The starting design is an antibody Fv that sits against two helices of ribosome modulation factor from Paenarthrobacter and the loop between them.

Target sequence: MSPTLSNAEILRCQQEGYNAYLEGKQPRACPYKLGTPEGEAMGDAWFRGYAASKTDRAKANKASEQTGSQ

Starting Fv: VH: QVQLQESGPGLVKPSETLSLTCTVSGGGNTIGVLLWGWIRQPPGKGLEWIGSIQDGEPTKYNPSLKSRVTISVDTSKNQFSLKMNSMTAADTAVYYCARIAHEKLDYDPGVEFEVFQYWGQGTLVTVSS VL: QSALTQPPSVSGAPGQRVAISCTGSSALIGKDSPVHWYQQLPRTAPKLLIYGNSKRYSGVPDRFSGSQSGTSASLVITGLQPEDEADYFCQSTDSRTGALVFGTGTKVTVL

Folding the sequences together gives this model.
Amino acid sequence: MSPTLSNAEILRCQQEGYNAYLEGKQPRACPYKLGTPEGEAMGDAWFRGYAASKTDRAKANKASEQTGSQ
Amino acid sequence: QVQLQESGPGLVKPSETLSLTCTVSGGGNTIGVLLWGWIRQPPGKGLEWIGSIQDGEPTKYNPSLKSRVTISVDTSKNQFSLKMNSMTAADTAVYYCARIAHEKLDYDPGVEFEVFQYWGQGTLVTVSS
Amino acid sequence: QSALTQPPSVSGAPGQRVAISCTGSSALIGKDSPVHWYQQLPRTAPKLLIYGNSKRYSGVPDRFSGSQSGTSASLVITGLQPEDEADYFCQSTDSRTGALVFGTGTKVTVL
Repeated sequence: MSPTLSNAEILRCQQEGYNAYLEGKQPRACPYKLGTPEGEAMGDAWFRGYAASKTDRAKANKASEQTGSQ
Repeated sequence: QVQLQESGPGLVKPSETLSLTCTVSGGGNTIGVLLWGWIRQPPGKGLEWIGSIQDGEPTKYNPSLKSRVTISVDTSKNQFSLKMNSMTAADTAVYYCARIAHEKLDYDPGVEFEVFQYWGQGTLVTVSS
Repeated sequence: QSALTQPPSVSGAPGQRVAISCTGSSALIGKDSPVHWYQQLPRTAPKLLIYGNSKRYSGVPDRFSGSQSGTSASLVITGLQPEDEADYFCQSTDSRTGALVFGTGTKVTVL
């Protein structure tokens, strides 16, 4: 339980990570710093968004293959 | 809070293959994007990095071990694994899995580095006939 | 050689200062290869203590500090406490190969 970050702040960090994948950025592009609870929570949110974006892209590619997309 | 747990056999015969698995919990669906590592420590001795994996990137291995080590990730199981061929008595050690953090140096951000942020509890592997 | 060398042991009385050195080649310690430190209590896994030469990880007391100069790094413990008795390892990255390299380890004994 971390009272220092609002749900809005978490969602913003997740959206940043989500967009970073779409922009072709690597995981090391995460701007949030190790070593404080707040920085680690923002970083974790960013990585969750990044991973969700990667998963969404993989699902879209698999759906295209199954429909025979050319 | 990410937690790591090693699993696998505690006893391996010489010349056989070690197979260890690290199960990651508390990280959600991020195992396929984070950086993970294996480290070992012979009893009473120091630490040796074995290799590091980030899914979708070339795996890095300790040059002294590279010929007989394979590290892989299974995102559907939240696991990553170590296989080490041709085990000998010299490979007897506690084996740790770890989450690796990639960071930039605060006062010189062109300098980047990797650190072992979270460690599993370790599992002893003994190589004996 | 591609090793990070530490003294095998150091000791001090409670309240005193101890320093642990970590030395290596310019590929292992230098401007492009910062040094990190881990504490390993008996029969436990290591834990991150200091990273990026001098930054304390979350929850690490102020009495631990790190520095780097040339091809040498140092971990300093001031106000030594009995619970500081442990093994300490430095770690860096070999700038030529990208390999992660640990130091030989130092046992700190509290007298």

HC and LC mark the binder's heavy and light chains, each numbered sequentially. Every structure here is computed and every effect rests on a prediction model's assessment of the interface, so nothing is measured.

In CDR-H1, HC Thr30, Val33 and Leu34 gather around target Phe47, and the backbone of HC Gly32 hydrogen-bonds to target Lys54. In CDR-H3, HC Arg99 and Asp106 form salt bridges with target Asp44 and Lys33 respectively, while HC His102 rests against target Arg28. Both chains surround Leu34 in the target's loop, and HC Tyr118 and LC Tyr57 hydrogen-bond to target Glu40. This design is the first reference, meaning the best design so far, from which each variant is made and against which it is judged.

The first variant changes HC asparagine 29 to glutamine, and predicted binding is about the same. In CDR-H1, Asn29 only grazes target Arg48, Ala51 and Ala52, and the longer Gln29 grazes target Ala51 and Thr55. Neither amide makes a firm contact, which may be why the extra methylene matters so little. The reference stays.

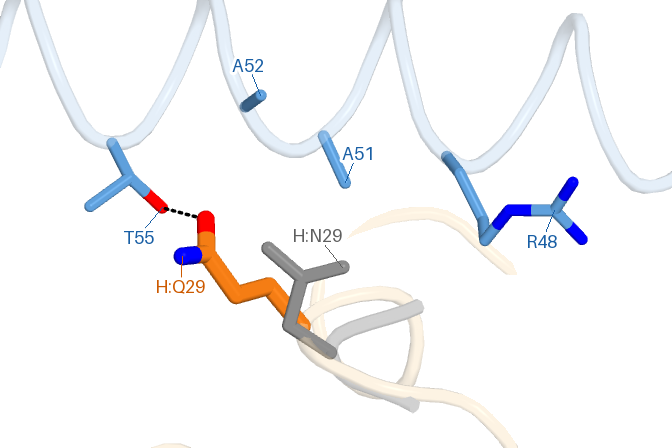
HC asparagine 29 to glutamine, with the old side chain in gray, the new one in orange, and target Arg48, Ala51, Ala52 and Thr55 in blue. These views use one predicted model apiece and draw its polar contacts as dashes; the discussion ignores those that don't recur across predictions.

Changing HC leucine 34 to glycine is expected to reduce affinity sharply. Leu34 of CDR-H1 lies against the ring of target Phe47, whereas the glycine variant cannot be placed on the target with confidence. Removing the side chain probably costs that packing and may also loosen the loop. Leucine is retained.

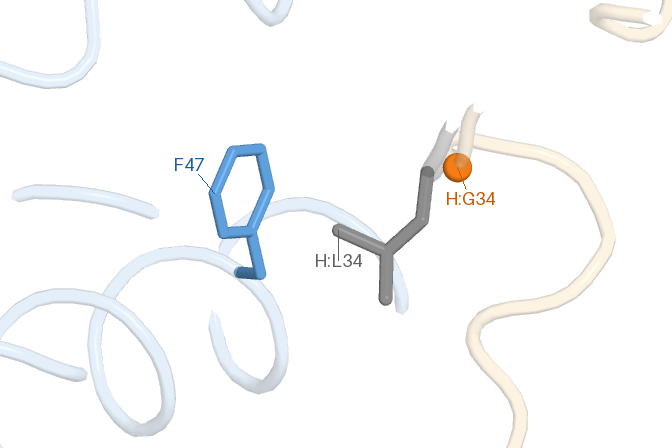
HC leucine 34 to glycine, beside target Phe47.

With HC glutamine 54 changed to phenylalanine, predicted binding is weaker. This CDR-H2 position goes from brushing target Pro27 to packing against it, and HC Glu57 gains a salt bridge with target Arg28. However, the backbone of HC Gly32 loses its hydrogen bond to target Lys54. The ring may gain its contact at the expense of how CDR-H1 sits, and the substitution is dropped.

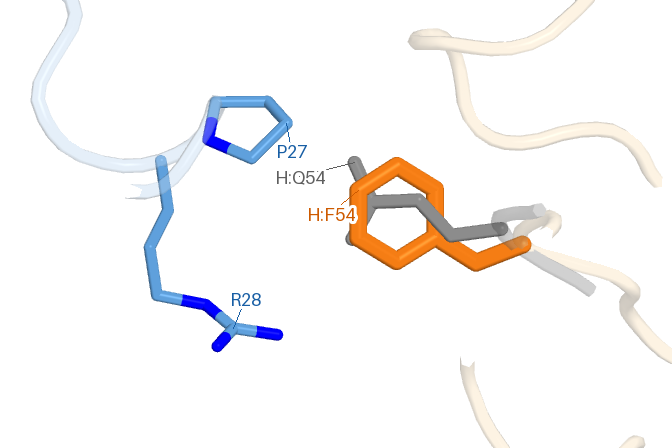
HC glutamine 54 to phenylalanine, with target Pro27 and Arg28.

The next variant combines HC threonine 30 to serine with HC valine 115 to glutamate, and predicted binding is much weaker. In the reference, Thr30 leans on target Phe47 and Arg48, and Val115 of CDR-H3 lightly touches target Leu34. The variant has no reliable modelled arrangement. Losing a methyl group and putting a charge near a leucine could both hurt, but their effects cannot be separated here. Neither is kept.

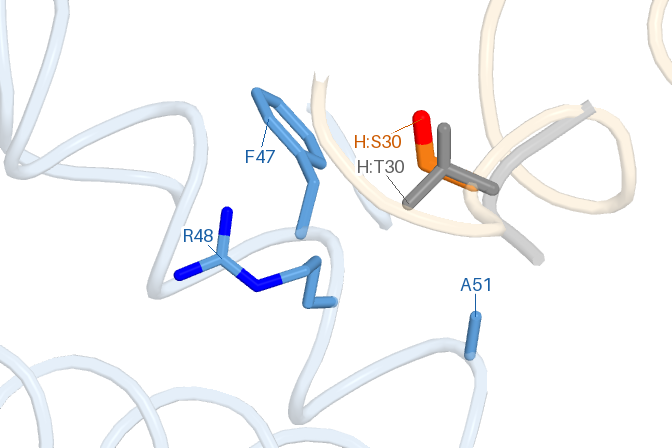
HC threonine 30 to serine, with target Phe47, Arg48 and Ala51.

Taking HC alanine 101 to leucine, in CDR-H3, is expected to reduce affinity. Alanine contacts target Leu34, and leucine reaches target Phe47 as well. LC Ser58 also gains contact with target Thr36. Against that, HC Glu103 loses its hydrogen bond to the target Leu34 backbone, and LC Tyr57 loses both its packing with target Gly35 and its bond to target Glu40. The added bulk seems to displace useful neighbouring contacts, so the reference stands.

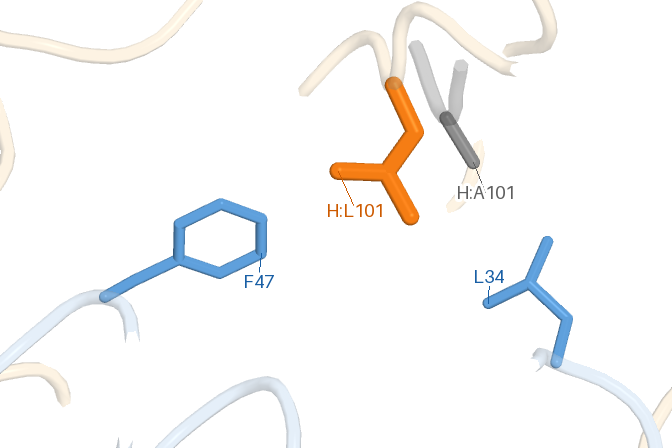
HC alanine 101 to leucine, with target Leu34 and Phe47.

Two CDR-H1 substitutions come together, HC glycine 32 to histidine and HC leucine 34 to histidine, and predicted binding is stronger. His32 keeps the backbone hydrogen bond to target Lys54, packs against target Ala51 and Lys54, and hydrogen-bonds to target Thr55 and the Ala51 backbone. His34 lies against target Phe47 as leucine does, while HC Thr30 trades target Phe47 for Ala51. An imidazole can both pack and hydrogen-bond, which plausibly suits this partly polar helix face, though neither substitution can be credited alone. Both enter the new reference.

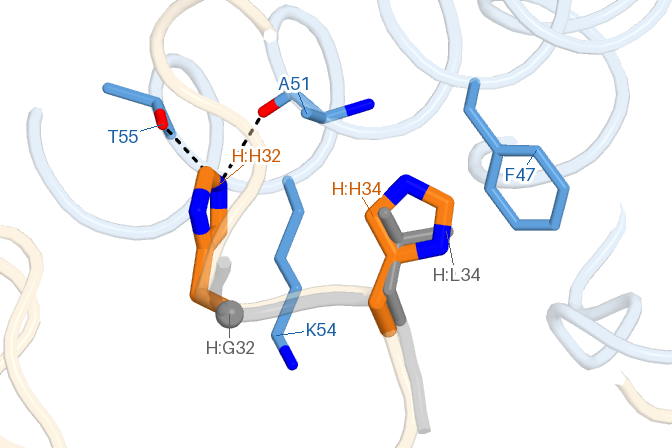
HC glycine 32 to histidine and HC leucine 34 to histidine, with target Phe47, Ala51, Lys54 and Thr55.

When HC aspartate 55 changes to tryptophan, predicted binding becomes far weaker. Asp55 of CDR-H2 forms a salt bridge with target Lys54, whereas the indole can only lie against that lysine. Packing also disappears between HC Val33 and target Phe47, and between LC Tyr51 and target Gly35. A large neutral ring appears to be a poor replacement for the charge pair, and aspartate stays.

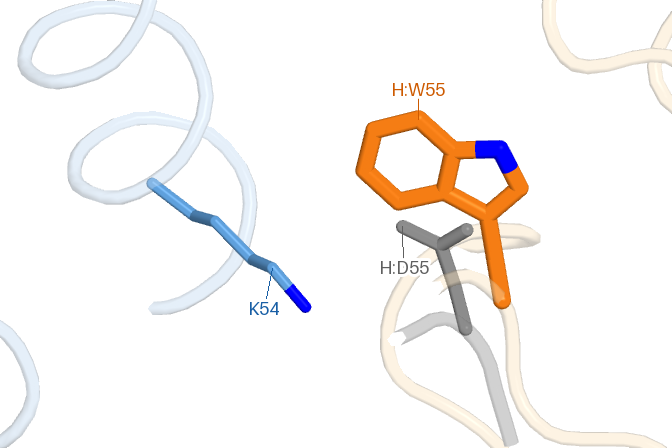
HC aspartate 55 to tryptophan, beside target Lys54.

In CDR-L2, changing LC lysine 55 to arginine leaves predicted affinity essentially unchanged. The lysine skims target Lys33 and Leu34, and the arginine hydrogen-bonds to the backbone of that leucine. The new bond brings no evident benefit, perhaps because it merely replaces one with water. The substitution is not carried forward.

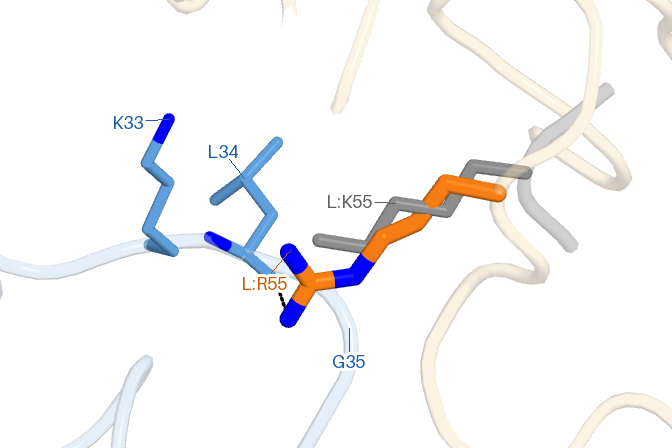
LC lysine 55 to arginine, with target Lys33, Leu34 and Gly35.

Changing HC alanine 101 to glycine is expected to enhance affinity. In the current reference the alanine only brushes target Leu34, and glycine does the same. The difference lies farther along CDR-H3, where HC Gln117 gains a hydrogen bond to target Glu40 and HC Tyr118 recovers the one it has in the starting design. Less bulk or more backbone freedom may let the loop settle toward that carboxylate. This variant becomes the reference.

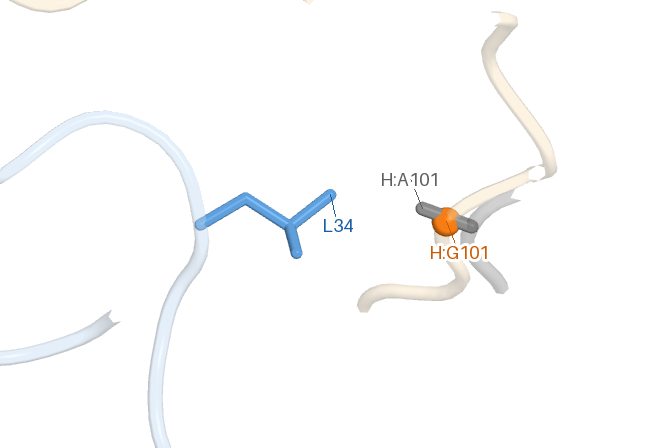
HC alanine 101 to glycine, beside target Leu34.

Pairing HC threonine 30 to serine with HC glycine 101 to arginine makes predicted binding much weaker. Thr30 packs against target Arg48 and Ala51, but serine keeps only a faint contact with Ala51. Arg101 presses on target Leu34 and hydrogen-bonds to the target Tyr32 backbone. Meanwhile HC Gln117 and Tyr118 lose their bonds to target Glu40, and HC Val33 comes away from target Phe47. Crowding at HC position 101 would fit the earlier leucine result, although the serine may share the cost. Both are set aside.

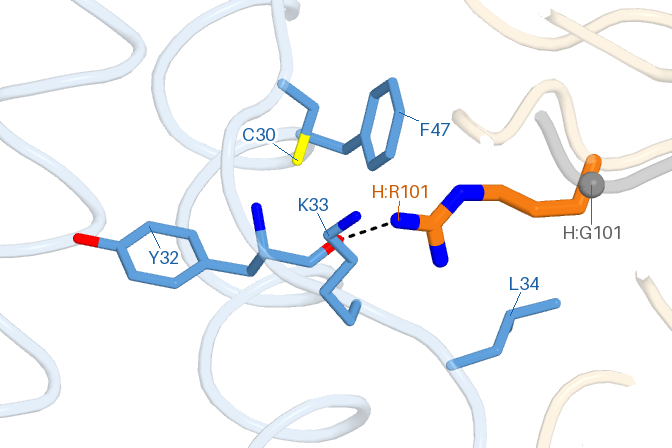
HC glycine 101 to arginine, with target Tyr32, Lys33, Leu34 and Phe47.

For HC histidine 32 to aspartate, predicted binding is about level with the reference. Aspartate retains the packing and backbone hydrogen bond with target Lys54 and adds a salt bridge to it. It gives up histidine's contacts with target Ala51 and Thr55, and HC Thr30 also loses its packing against Ala51. The charge pair seems to offset those losses, suggesting two comparable ways to engage this part of the helix. His32 remains.

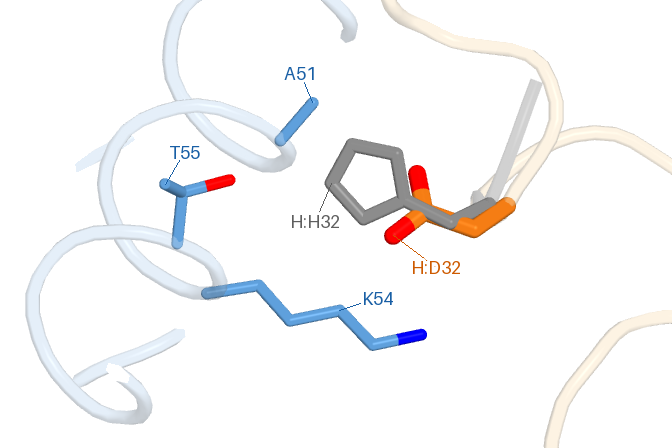
HC histidine 32 to aspartate, with target Ala51, Lys54 and Thr55.

A variant carrying HC glutamine 54 to histidine and LC serine 58 to asparagine is expected to reduce affinity. Where Gln54 hardly reaches target Pro27, His54 packs against Pro27 and Arg28, and HC Glu57 and Glu114 form salt bridges with that arginine. LC Asn58 preserves serine's backbone hydrogen bond with target Gly35 and adds contact with target Pro37. Yet HC Thr30 and His32 both lose their hold on target Ala51. As with phenylalanine, a ring at HC position 54 accompanies losses in CDR-H1, though the paired substitution leaves the cause uncertain. Neither is adopted.

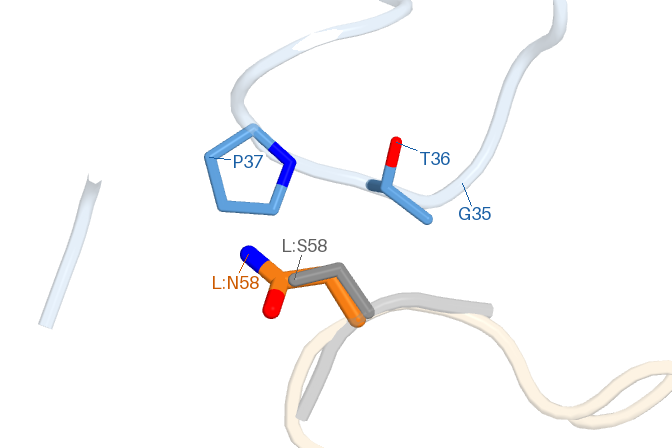
LC serine 58 to asparagine, with target Gly35, Thr36 and Pro37.

Shortening HC glutamate 103 to aspartate gives stronger predicted binding. Either CDR-H3 residue packs against target Lys33 and Leu34 and hydrogen-bonds to the Leu34 backbone, but aspartate also forms a salt bridge with Lys33. The shorter side chain apparently positions its carboxylate better, enough to outweigh the loss of packing between LC Tyr51 and target Leu34. Asp103 joins the reference.

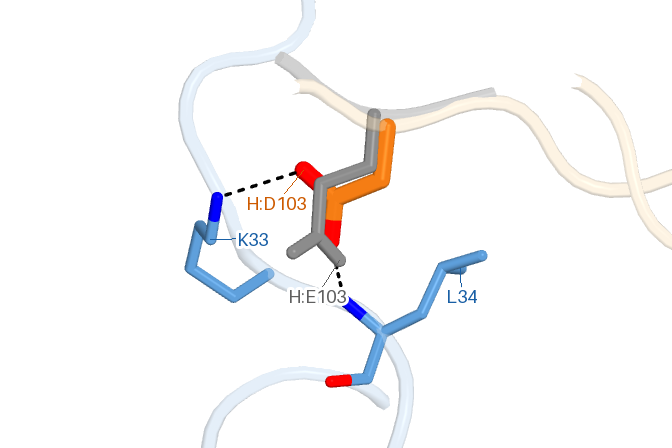
HC glutamate 103 to aspartate, with target Lys33 and Leu34.

On its own, HC threonine 30 to serine is expected to reduce affinity. Packing against target Arg48 and Ala51 dwindles to a light touch on Ala51. Since both residues have a hydroxyl, threonine's methyl group is the likely contributor. Its absence may also account for part of the decline in the two earlier variants containing Ser30. Threonine is kept.

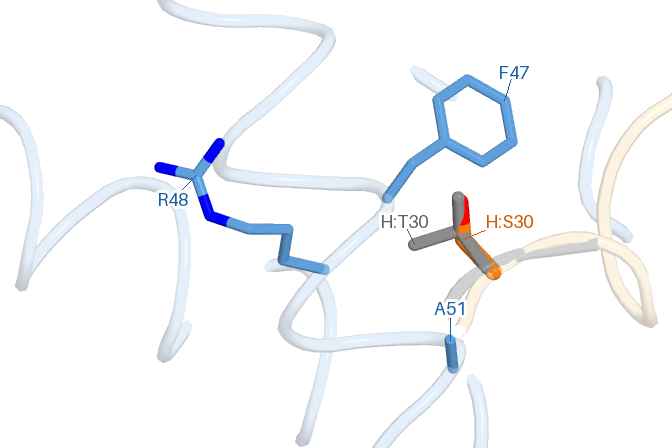
HC threonine 30 to serine, shown near target Phe47, Arg48 and Ala51.

With HC histidine 34 changed to phenylalanine and HC histidine 102 to valine, predicted binding is far weaker. Phe34 lies against target Phe47 just as histidine does. In CDR-H3, Val102 lacks the packing that His102 makes with target Arg28 and only grazes target Leu34. That lost contact is the more visible explanation, since a flat ring can lie along an arginine, but a cost from phenylalanine cannot be excluded. Both histidines stay.

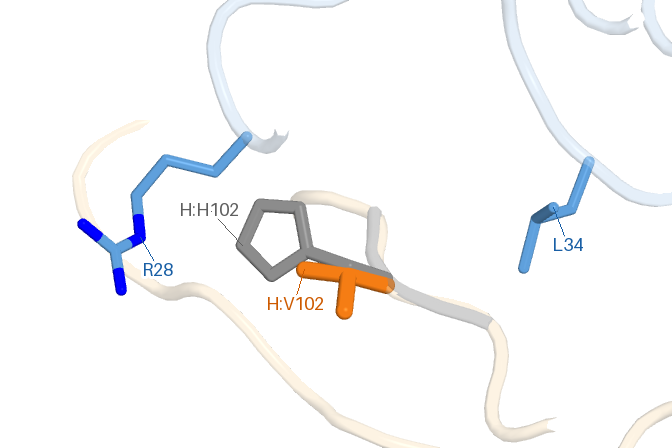
HC histidine 102 to valine, with target Arg28 and Leu34.

Changing HC tyrosine 107 to aspartate makes no appreciable difference to predicted binding. Although the position belongs to CDR-H3, neither residue maintains contact with the target, which probably explains why so large a chemical change is tolerated. The reference is unchanged.

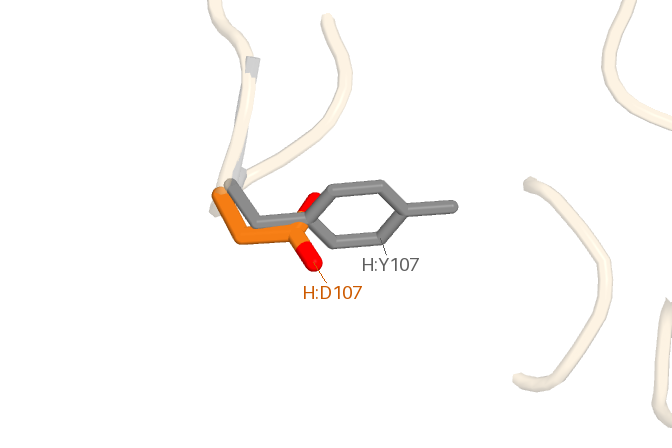
HC tyrosine 107 to aspartate, with no target residue near enough to be drawn.

Combining HC glycine 101 to alanine with LC tyrosine 51 to phenylalanine leaves expected affinity about where it is. Ala101 packs against target Leu34 more closely than glycine. Lacking a hydroxyl, the framework residue LC Phe51 loses the hydrogen bond to the target Leu34 backbone, but packs against that leucine as well as target Gly35. HC Gln117 and Tyr118 release target Glu40, and LC Tyr57 loses contact with Gly35. In return, LC Lys55 bonds to the target Leu34 backbone, and LC Ser58 contacts target Thr36 and bonds to Glu40. These LC gains may balance the losses. Neither substitution is carried forward.

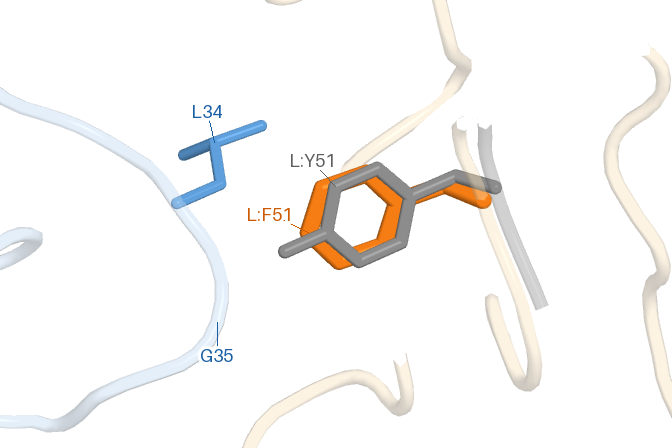
LC tyrosine 51 to phenylalanine, with target Leu34 and Gly35.

The best design overall carries four HC substitutions: glycine 32 to histidine, leucine 34 to histidine, alanine 101 to glycine and glutamate 103 to aspartate. Its predicted binding is much stronger than that of the starting design, and its interface is modelled with confidence.

Final Fv: VH: QVQLQESGPGLVKPSETLSLTCTVSGGGNTIHVHLWGWIRQPPGKGLEWIGSIQDGEPTKYNPSLKSRVTISVDTSKNQFSLKMNSMTAADTAVYYCARIGHDKLDYDPGVEFEVFQYWGQGTLVTVSS VL: QSALTQPPSVSGAPGQRVAISCTGSSALIGKDSPVHWYQQLPRTAPKLLIYGNSKRYSGVPDRFSGSQSGTSASLVITGLQPEDEADYFCQSTDSRTGALVFGTGTKVTVL

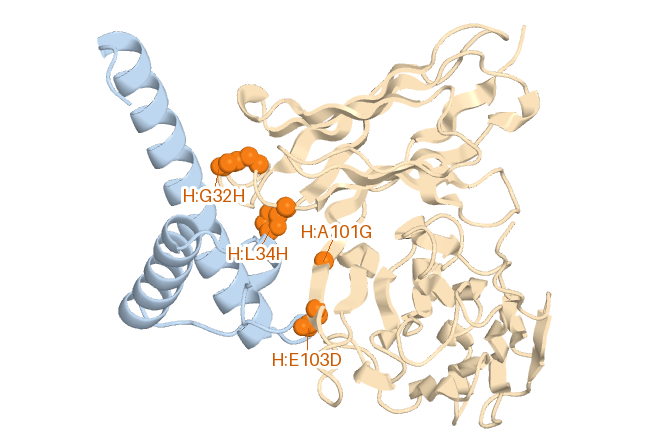
The whole final complex, with the target in pale blue, the binder in pale orange and the side chains that differ from the start as orange spheres.

Along the target helix from Phe47 to Thr55, the predictions favor close packing combined with polar contacts. HC Thr30 supplies a methyl group, HC Val33 a small hydrophobic surface, and HC position 34 a side chain such as histidine or leucine to cover target Phe47. Histidine and aspartate serve about equally at HC position 32.

The predictions also favor giving the target's charges partners: HC Asp55 for Lys54, HC Arg99 for Asp44, and HC Asp103 and Asp106 for Lys33. Target Glu40 takes hydrogen bonds from HC Gln117, HC Tyr118 and LC Tyr57, an arrangement apparently helped by glycine at HC position 101. HC His102 covers target Arg28, while HC Asp103, LC Tyr51 and LC Ser58 hold the backbone of the target loop.

The changes to avoid, as modelled, are trimming HC Thr30, removing the side chain at HC position 34, exchanging the charge of HC Asp55 for bulk, and putting large residues at HC position 101 or rings at HC position 54. Added contacts tend not to raise predicted affinity when they come at the cost of those already holding the target's helix and loop.